# Minibinder designs against Dichelobacter nodosus ribonuclease HII

The target was ribonuclease HII from Dichelobacter nodosus.

Target sequence: MIAGVDEAGRGAWIGNVVAAAVILPNDYDLPDLTDSKKLSAAKRERLCAAIYEQAIAVACAWCSPEEIDQLNIHYATLCAMKKAVITLKVAPTEVLIDGKFAPELPFPTRTIIGGDALEPAISAASIVAKVTRDKQMIALDALYPDYGFAAHKGYGTQKHQQALRQFGVLPLHRRSYAPIAALLKNNKK

Starting binder: MSKSELFSSLLRQFLQQVIFELAVEAKKSDDPKVKSNEKRLMEIHDLFMDREMSSEEVVEELKKIVQ

Predicted structure:
């Protein structure tokens, strides 16, 4: 029972950092997994649905902007990863984490640099994390339609910067991130 | 991370999701009664994210809304 773990949204200026943990069976049929970086949003959502249907277990967790500001992005990402793993309904025998750093876990754990390209369970986790976070950003766009969240997913594009100048910093903005902190400092608060 | 801190983080994650989903539902609703909840739900969300409203207080406020 091998769990793959990956996150999405470390670089965004707003919203949660999302992590997913996925345990795949030996006989999964996920052909789009090998080309997942090239998928349209619609195809990525269908791949995510197929992962949920075929996986032995899937769990998703995140840390809020408030937690990111308290812990920093590095430790908030590890916290989100830990929450994803411990909420799996099936206990893994080994955990494979994308990147260089892993949270402390009660299971044998390895980190794999570039693991989303190398390990199918990590690739599946990357899709689940990305689709989950994208849905959160589309929902945020519905609540705050003037910022462009549906398109830029909270990343620091020109549109996002323009909206920040015109409409201000939102409660879900990551106040510890330099561009957000600079805006708050210039506005005296 | 202690077991207490972990459970608190998971509880906060769950409540954040519930408030947010209810707020989006209220904004998109055709029912004027449901739609009228958006303002309060967004206020609850902001107070919770700023740690000005506790998890227990969020639960009590959500109960008033969903009755």
């Amino acid at each position: 029972m091998i769990a793959g773990v990956d996150e999405a949204g470390r670089g965004a200026w707003i919203g949660n950092v999302v992590a997913a943990a996925v345990i795949l069976p030996n006989d999964y049929d996920l052909p789009d997994l090998t080309d997942s970086k090239k998928l349209s949003a619609a195809k990525r959502e269908r791949l995510c649905a197929a992962i949920y249907e075929q996986a032995i277990a899937v769990a998703c967790a995140w840390c809020s902007p408030e937690e990111i500001d308290q812990l920093n992005i590095h430790y908030a990402t590890l916290c989100a990863m830990k929450k994803a793993v411990i909420t799996l309904k099936v206990a893994p025998t080994e955990v494979l984490i994308d990147g260089k750093f892993a949270p402390e876990l009660p299971f044998p754990t390895r980190t794999i640099i570039g693991g989303d390209a190398l390990e199918p369970a990590i690739s599946a986790a990357s899709i689940v994390a990305k689709v989950t976070r994208d849905k959160q950003m589309i929902a945020l766009d519905a609540l705050y339609p003037d910022y462009g969240f549906a398109a830029h997913k909270g990343y620091g594009t020109q549109k996002h910067q323009q909206a920040l100048r015109q409409f201000g910093v939102l409660p879900l903005h990551r106040r510890s991130y330099a561009p957000i902190a600079a805006l708050l400092k210039n506005n005296k608060k | 991370m202690s077991k207490s801190e972990l459970f608190s983080s998971l509880l906060r994650q769950f409540l954040q999701q519930v408030i947010f989903e209810l707020a989006v539902e209220a904004k998109k609703s055709d029912d004027p009664k449901v739609k009228s909840n958006e303002k309060r739900l967004m206020e609850i969300h902001d107070l919770f994210m700023d740690r000005e409203m506790s998890s227990e207080e969020v639960v009590e406020e959500l109960k008033k809304i969903v009755q």

All structures and changes in binding were predicted by computer, and none was measured in the lab.

## The target's Trp62 strand and Leu143 patch

The first design changed glutamine 13 to tyrosine and arginine 51 to phenylalanine. Gln13 had rested on target Ala61 and Trp62, hydrogen bonding to the Trp62 backbone and Lys83, while Arg51 formed a salt bridge with target Glu66. The complex was predicted to be far weaker than the starting one. No reliable pose emerged, perhaps because two aromatic rings could not replace those polar links.

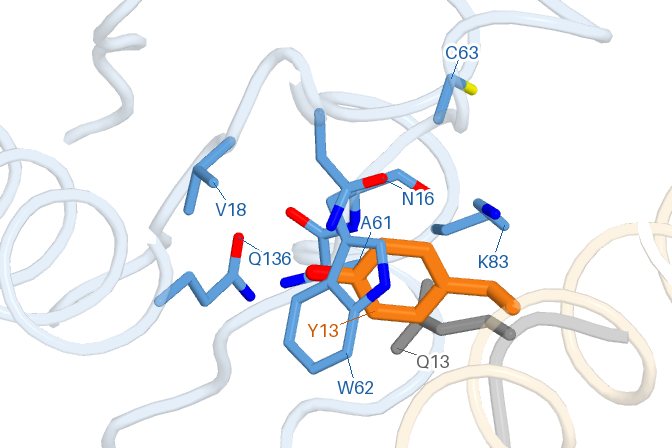
Glutamine 13 to tyrosine, laid onto the earlier pose near target Ala61, Trp62 and Lys83, with the old side chain gray, the new one orange and target residues blue. Each close-up shows one of several predicted models, with close polar atoms joined by dashes; only those that persist from model to model count as bonds in the text.

Next, the starting binder received phenylalanine 20 to isoleucine and aspartate 50 to methionine. Phe20 had covered target Ala139, Leu140 and Leu143, and Asp50 had paired with target Arg175. After these replacements, predicted binding was far tighter, and the design became the running best. Ile20 kept only Leu143, and Met50 just grazed target Pro171 and Arg175, so the contacts did not explain the gain.

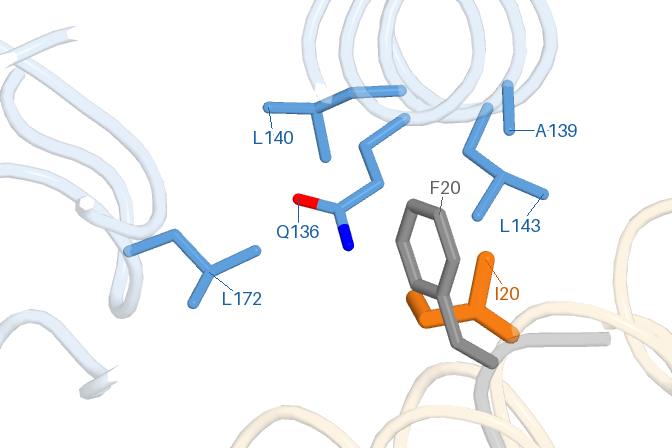
Phenylalanine 20 to isoleucine, beside target Ala139, Leu140 and Leu143.

## The helix around target Lys83

Serine 9 to glutamine was paired with methionine 42 to arginine. Ser9 had hydrogen bonded to target Glu67 and Lys83, and Met42 had lain against target Leu143 and Tyr144. The pair made the modelled binding worse. Gln9 touched Lys83 without either hydrogen bond, Arg42 kept only Tyr144, and binder Arg12 and Gln13 lost polar links to target Glu66 and Lys83. A longer side chain at position 9 may have unsettled this network.

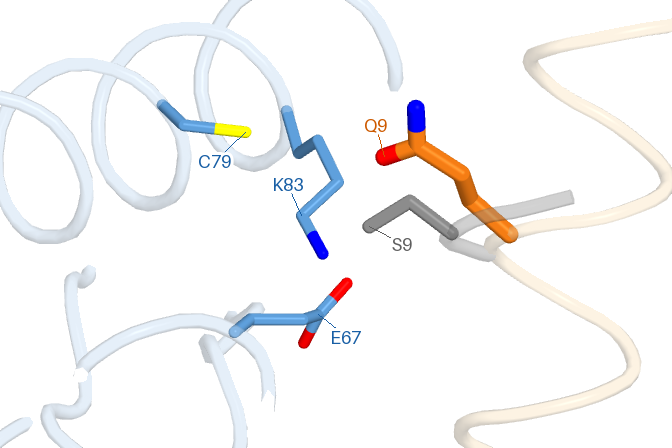
Serine 9 to glutamine, near target Glu67, Cys79 and Lys83.

Another design combined serine 9 to glutamine with leucine 11 to tyrosine. Unlike the hydrogen-bonded Ser9, Leu11 had made no lasting target contact. Predicted affinity fell sharply. The binder could not be placed with confidence, so losing serine's bonds was only a possible cause.

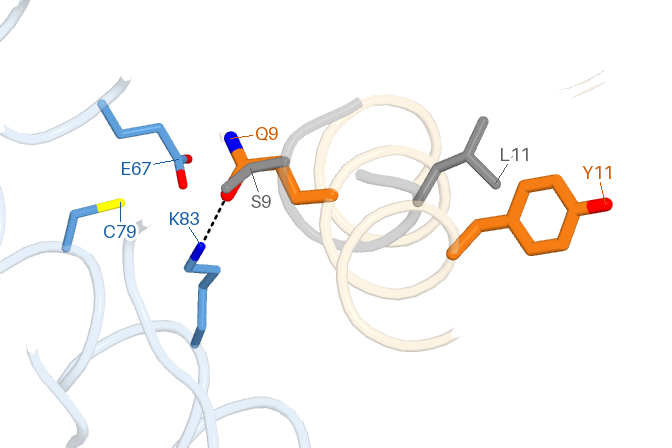
Serine 9 to glutamine and leucine 11 to tyrosine, with target Glu67, Cys79 and Lys83.

Serine 9 to phenylalanine came with leucine 10 to tyrosine. Beside Ser9 and its hydrogen bonds, Leu10 had sat against target Lys83 and Thr87. The modelled complex held far less tightly than the running best. It had no dependable pose, and the adjacent rings may have crowded the target helix.

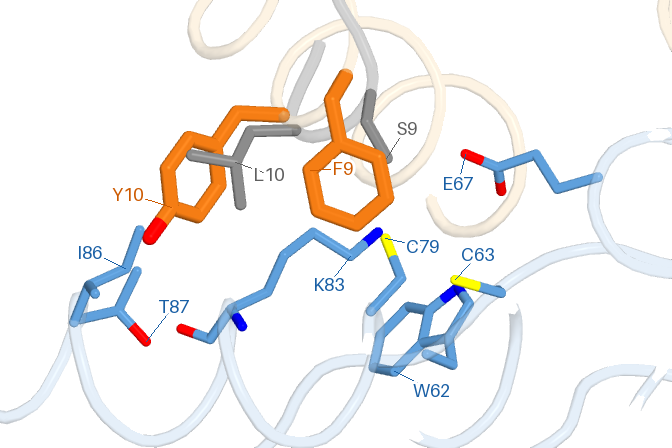
Serine 9 to phenylalanine and leucine 10 to tyrosine, laid onto the earlier pose near target Glu67, Lys83 and Thr87.

The next replacements were leucine 6 to glutamate and isoleucine 20 to leucine. Leu6 had leaned on target Lys83 and Ile86, and Ile20 on target Leu143. Afterward, the binder was expected to bind far more loosely. Glu6 kept Ile86 and formed a salt bridge with target Lys82, while Leu20 hardly reached Leu143. The new charge pair apparently could not offset poorer nonpolar packing.

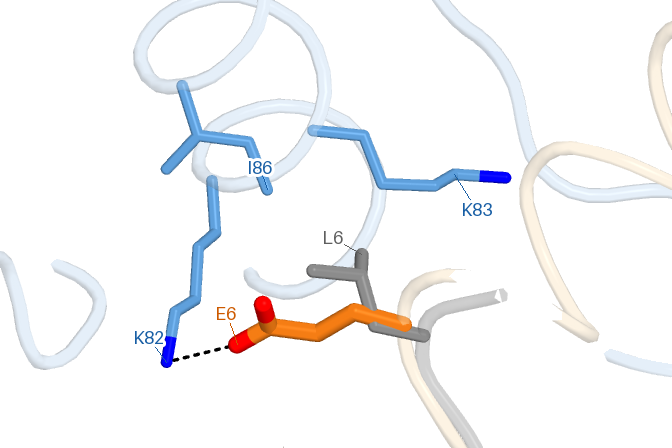
Leucine 6 to glutamate, beside target Lys82, Lys83 and Ile86.

## The surfaces at target Ala139 and Pro171

Valine 24 to serine was tried with methionine 50 to tyrosine. Val24 had fitted against target Ala139 and Leu143, while Met50 brushed target Pro171 and Arg175. Together they made predicted binding far worse. Tyr50 settled onto both its neighbors, but Ser24 only skimmed the target helix, and binder Ile20 lost Leu143. A small polar side chain probably suited this hydrophobic patch poorly.

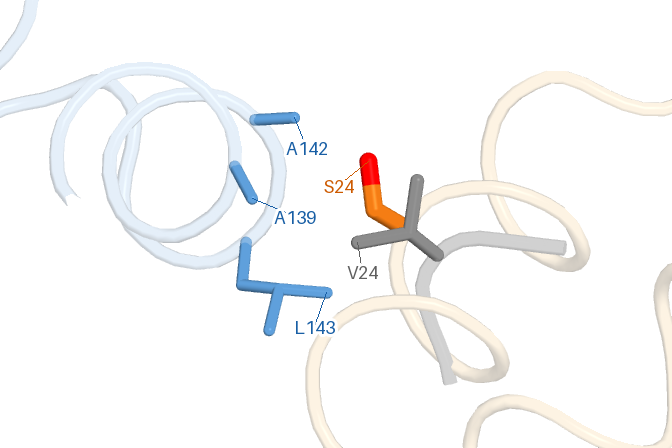
Valine 24 to serine, facing target Ala139, Ala142 and Leu143.

From those same contacts, another design changed valine 24 to phenylalanine and methionine 50 to leucine. Computed affinity dropped steeply. Phe24 met target Ile138 and Ala139, Leu50 rested on target Pro171, and neither Phe24 nor binder Ile20 held target Leu143. The ring may have been too bulky for valine's place.

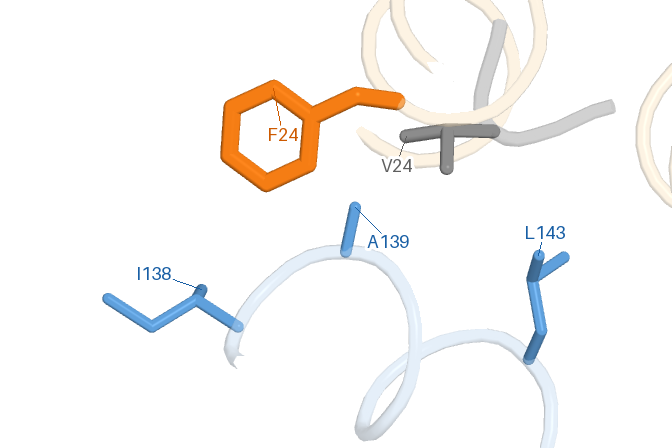
Valine 24 to phenylalanine, with target Ile138, Ala139 and Leu143.

## Binder position 13 and the second helix

Glutamine 13 to asparagine accompanied glutamate 25 to lysine. Gln13 had linked the target's Trp62 strand to Lys83, while Glu25 had no steady partner on the target. The complex was predicted to hold more tightly, making this the running best. Asn13 kept the packing and backbone hydrogen bond at Trp62, Lys25 stayed free, and binder Lys27 gained a bond to the backbone of target Ala142. Several other contacts disappeared, leaving the source of the gain unclear.

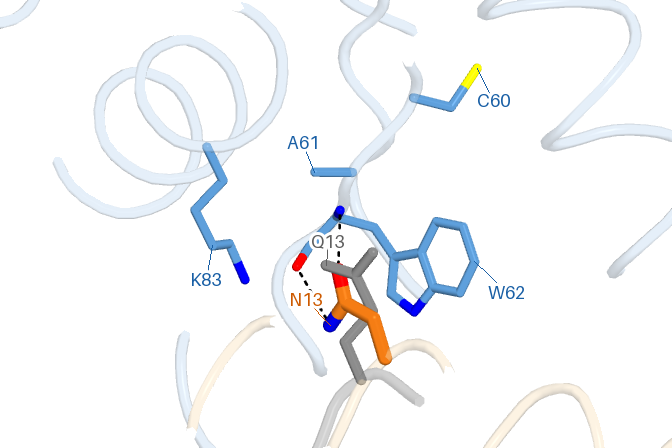
Glutamine 13 to asparagine, near target Ala61, Trp62 and Lys83.

Asparagine 13 to isoleucine followed, with methionine 42 to tyrosine. Asn13 had bonded to target Trp62, and Met42 had contacted target Leu143 and Tyr144. With both replaced, modelled binding was far looser. The pose changed, with Ile13 still touching Trp62 and Tyr42 making no stable contact. Isoleucine's side chain cannot hydrogen bond, which may have contributed.

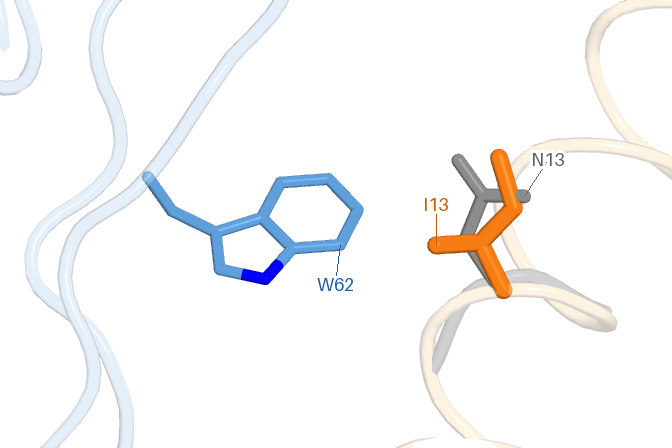
Asparagine 13 to isoleucine at target Trp62, with the old binder laid onto the new pose.

Methionine 49 to glutamate was combined with arginine 51 to glutamine. Met49 had lain on target Leu172, and Arg51 had paired with target Glu66. These replacements made the binder far worse in the prediction. It sat differently, with neither new residue engaged, plausibly because a hydrophobic contact and a salt bridge were removed at once.

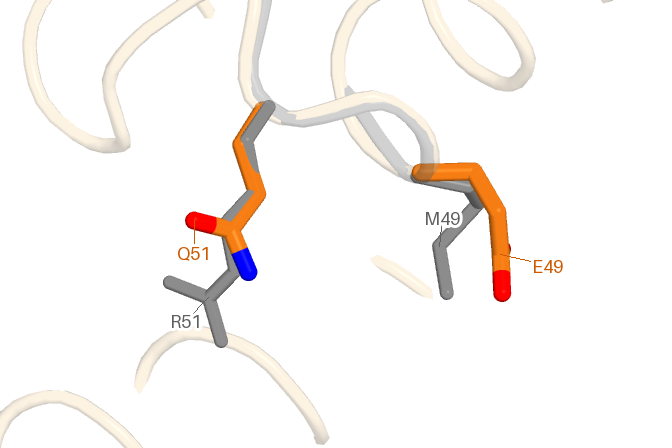
Arginine 51 to glutamine and methionine 49 to glutamate, with the old binder laid onto the new pose.

The next design changed asparagine 13 to methionine and lysine 27 to tyrosine. Asn13 had held target Trp62, while Lys27 touched target Leu143 and bonded to the Ala142 backbone. Expected affinity worsened greatly. In an altered pose, Met13 merely rested on Trp62 and Tyr27 found no lasting partner. Losing both backbone bonds was a likely cause.

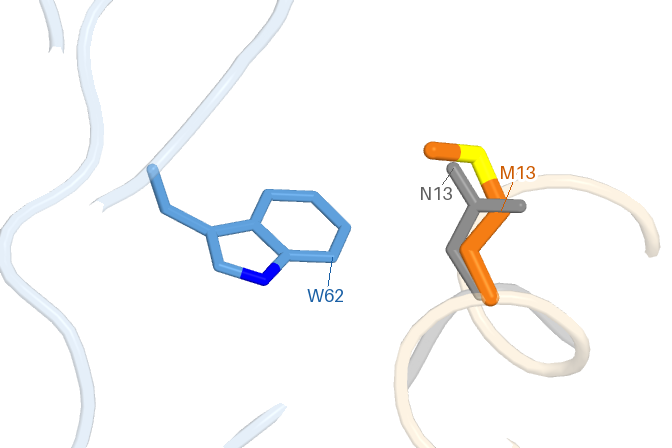
Asparagine 13 to methionine at target Trp62, with the old binder laid onto the new pose.

Asparagine 13 to arginine came with valine 24 to leucine. Asn13 had bonded to target Trp62, and Val24 by then touched target Ala139, Ala142 and Leu143. The predicted complex was about as tight as the running best, which was kept. The pose shifted and Leu24 lost steady contact, but Arg13 lay on Trp62 and bonded to the backbone of target Cys60, possibly providing another grip on the strand.

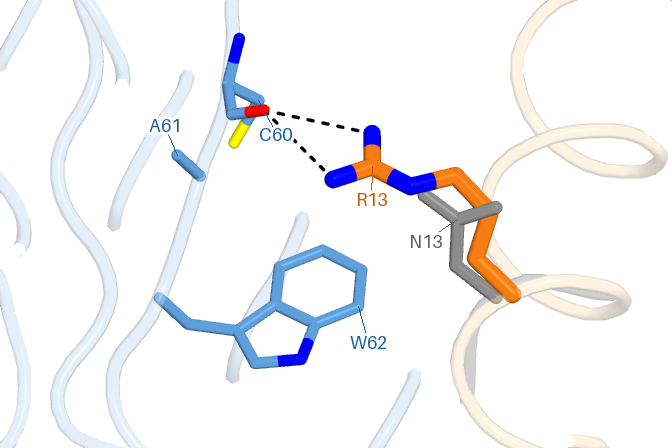
Asparagine 13 to arginine near target Cys60, Ala61 and Trp62, with the old binder laid onto the new pose.

Glutamine 16 to tyrosine was paired with histidine 45 to glutamine. Binder Gln16 had hydrogen bonded to target Asn16 and Trp62, and His45 had rested on target Leu172. After the change, the binder was predicted to bind more loosely. Tyr16 made no steady contact, and Gln45 only grazed target Tyr144 and Leu172. These and other losses apparently outweighed contacts regained by binder Ser9, Leu10 and Arg12.

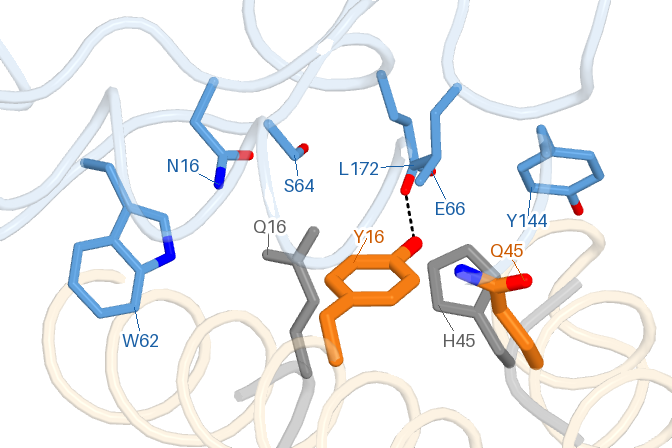
Glutamine 16 to tyrosine and histidine 45 to glutamine, with target Asn16, Trp62, Tyr144 and Leu172.

Asparagine 13 to glutamate was tried with aspartate 46 to glutamate. Asn13 had bonded to the backbone of target Trp62, and Asp46 had touched target Pro171. The pair made computed binding far worse. No trustworthy pose resulted, though charged glutamate's inability to donate a hydrogen bond offered one explanation.

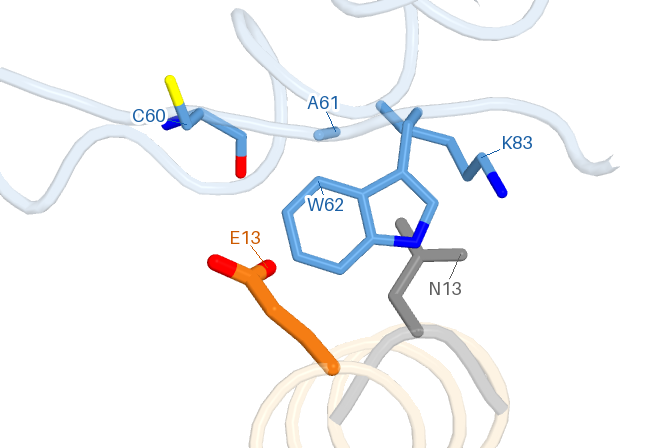
Asparagine 13 to glutamate, near target Cys60, Ala61, Trp62 and Lys83.

## Around target Leu143 and Tyr144

Isoleucine 20 to phenylalanine was combined with methionine 42 to arginine. Both old residues had touched target Leu143, and Met42 also met target Tyr144. Predicted affinity improved, giving a new running best. Phe20 spanned target Gln136, Ala139 and Leu143, while Arg42 kept methionine's contacts and bonded to the Leu143 backbone. Binder Asp46 also gained a hydrogen bond to Tyr144. Arg42 had earlier appeared in a design that fared worse, and Phe20 had been removed in one that fared far better, so their value may have depended on their companions.

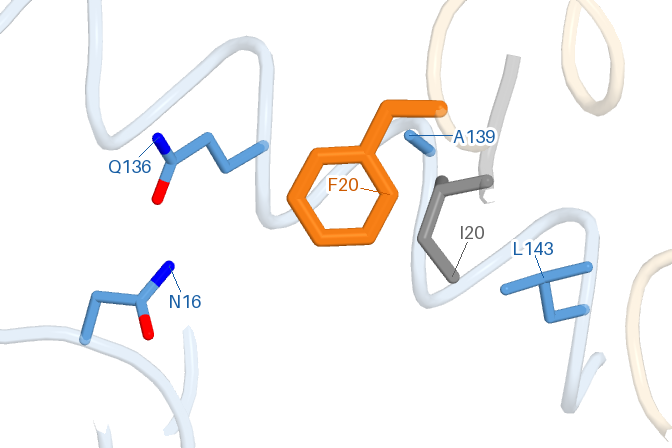
Isoleucine 20 to phenylalanine, beside target Gln136, Ala139 and Leu143.

## The whole interface

That design was the best overall, predicted to bind far better than the start. It carried Asn13, Lys25, Arg42 and Met50, with the original Phe20 restored.

Final binder: MSKSELFSSLLRNFLQQVIFELAVKAKKSDDPKVKSNEKRLREIHDLFMMREMSSEEVVEELKKIVQ

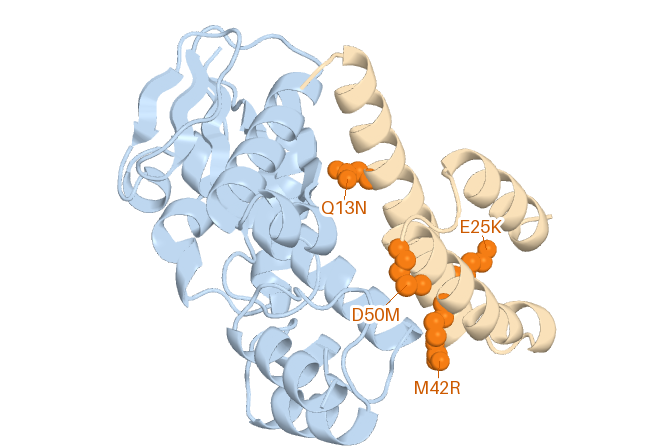
The final complex, with the target pale blue, the binder pale orange and side chains that differ from the start as orange spheres.

Because replacements came in pairs, preferences at single positions remained inferences. Along the binder's first helix, the predictions favored nonpolar Leu6 and Leu10 with a small, hydrogen-bonding Ser9 against target Lys83. They favored the amides Asn13 and Gln16 at target Trp62, and hydrophobic Phe20 with a compact Val24 on the target's Ala139 helix.

On the second helix, they favored Arg42 and Asp46 hydrogen bonding to target Leu143 and Tyr144, His45 and Met49 covering target Leu172, and an uncharged Met50 at target Pro171. In the following loop, binder Arg51 supplied a positive charge for target Glu66.

The predictions argued against designs with larger residues at binder position 9, aromatics at 10, 16 or 27, glutamate at 6 or 49, serine or phenylalanine at 24, or a neutral residue at 51. At position 13, they disfavored aliphatic, aromatic and acidic replacements and favored a side chain that hydrogen bonded to the target's backbone.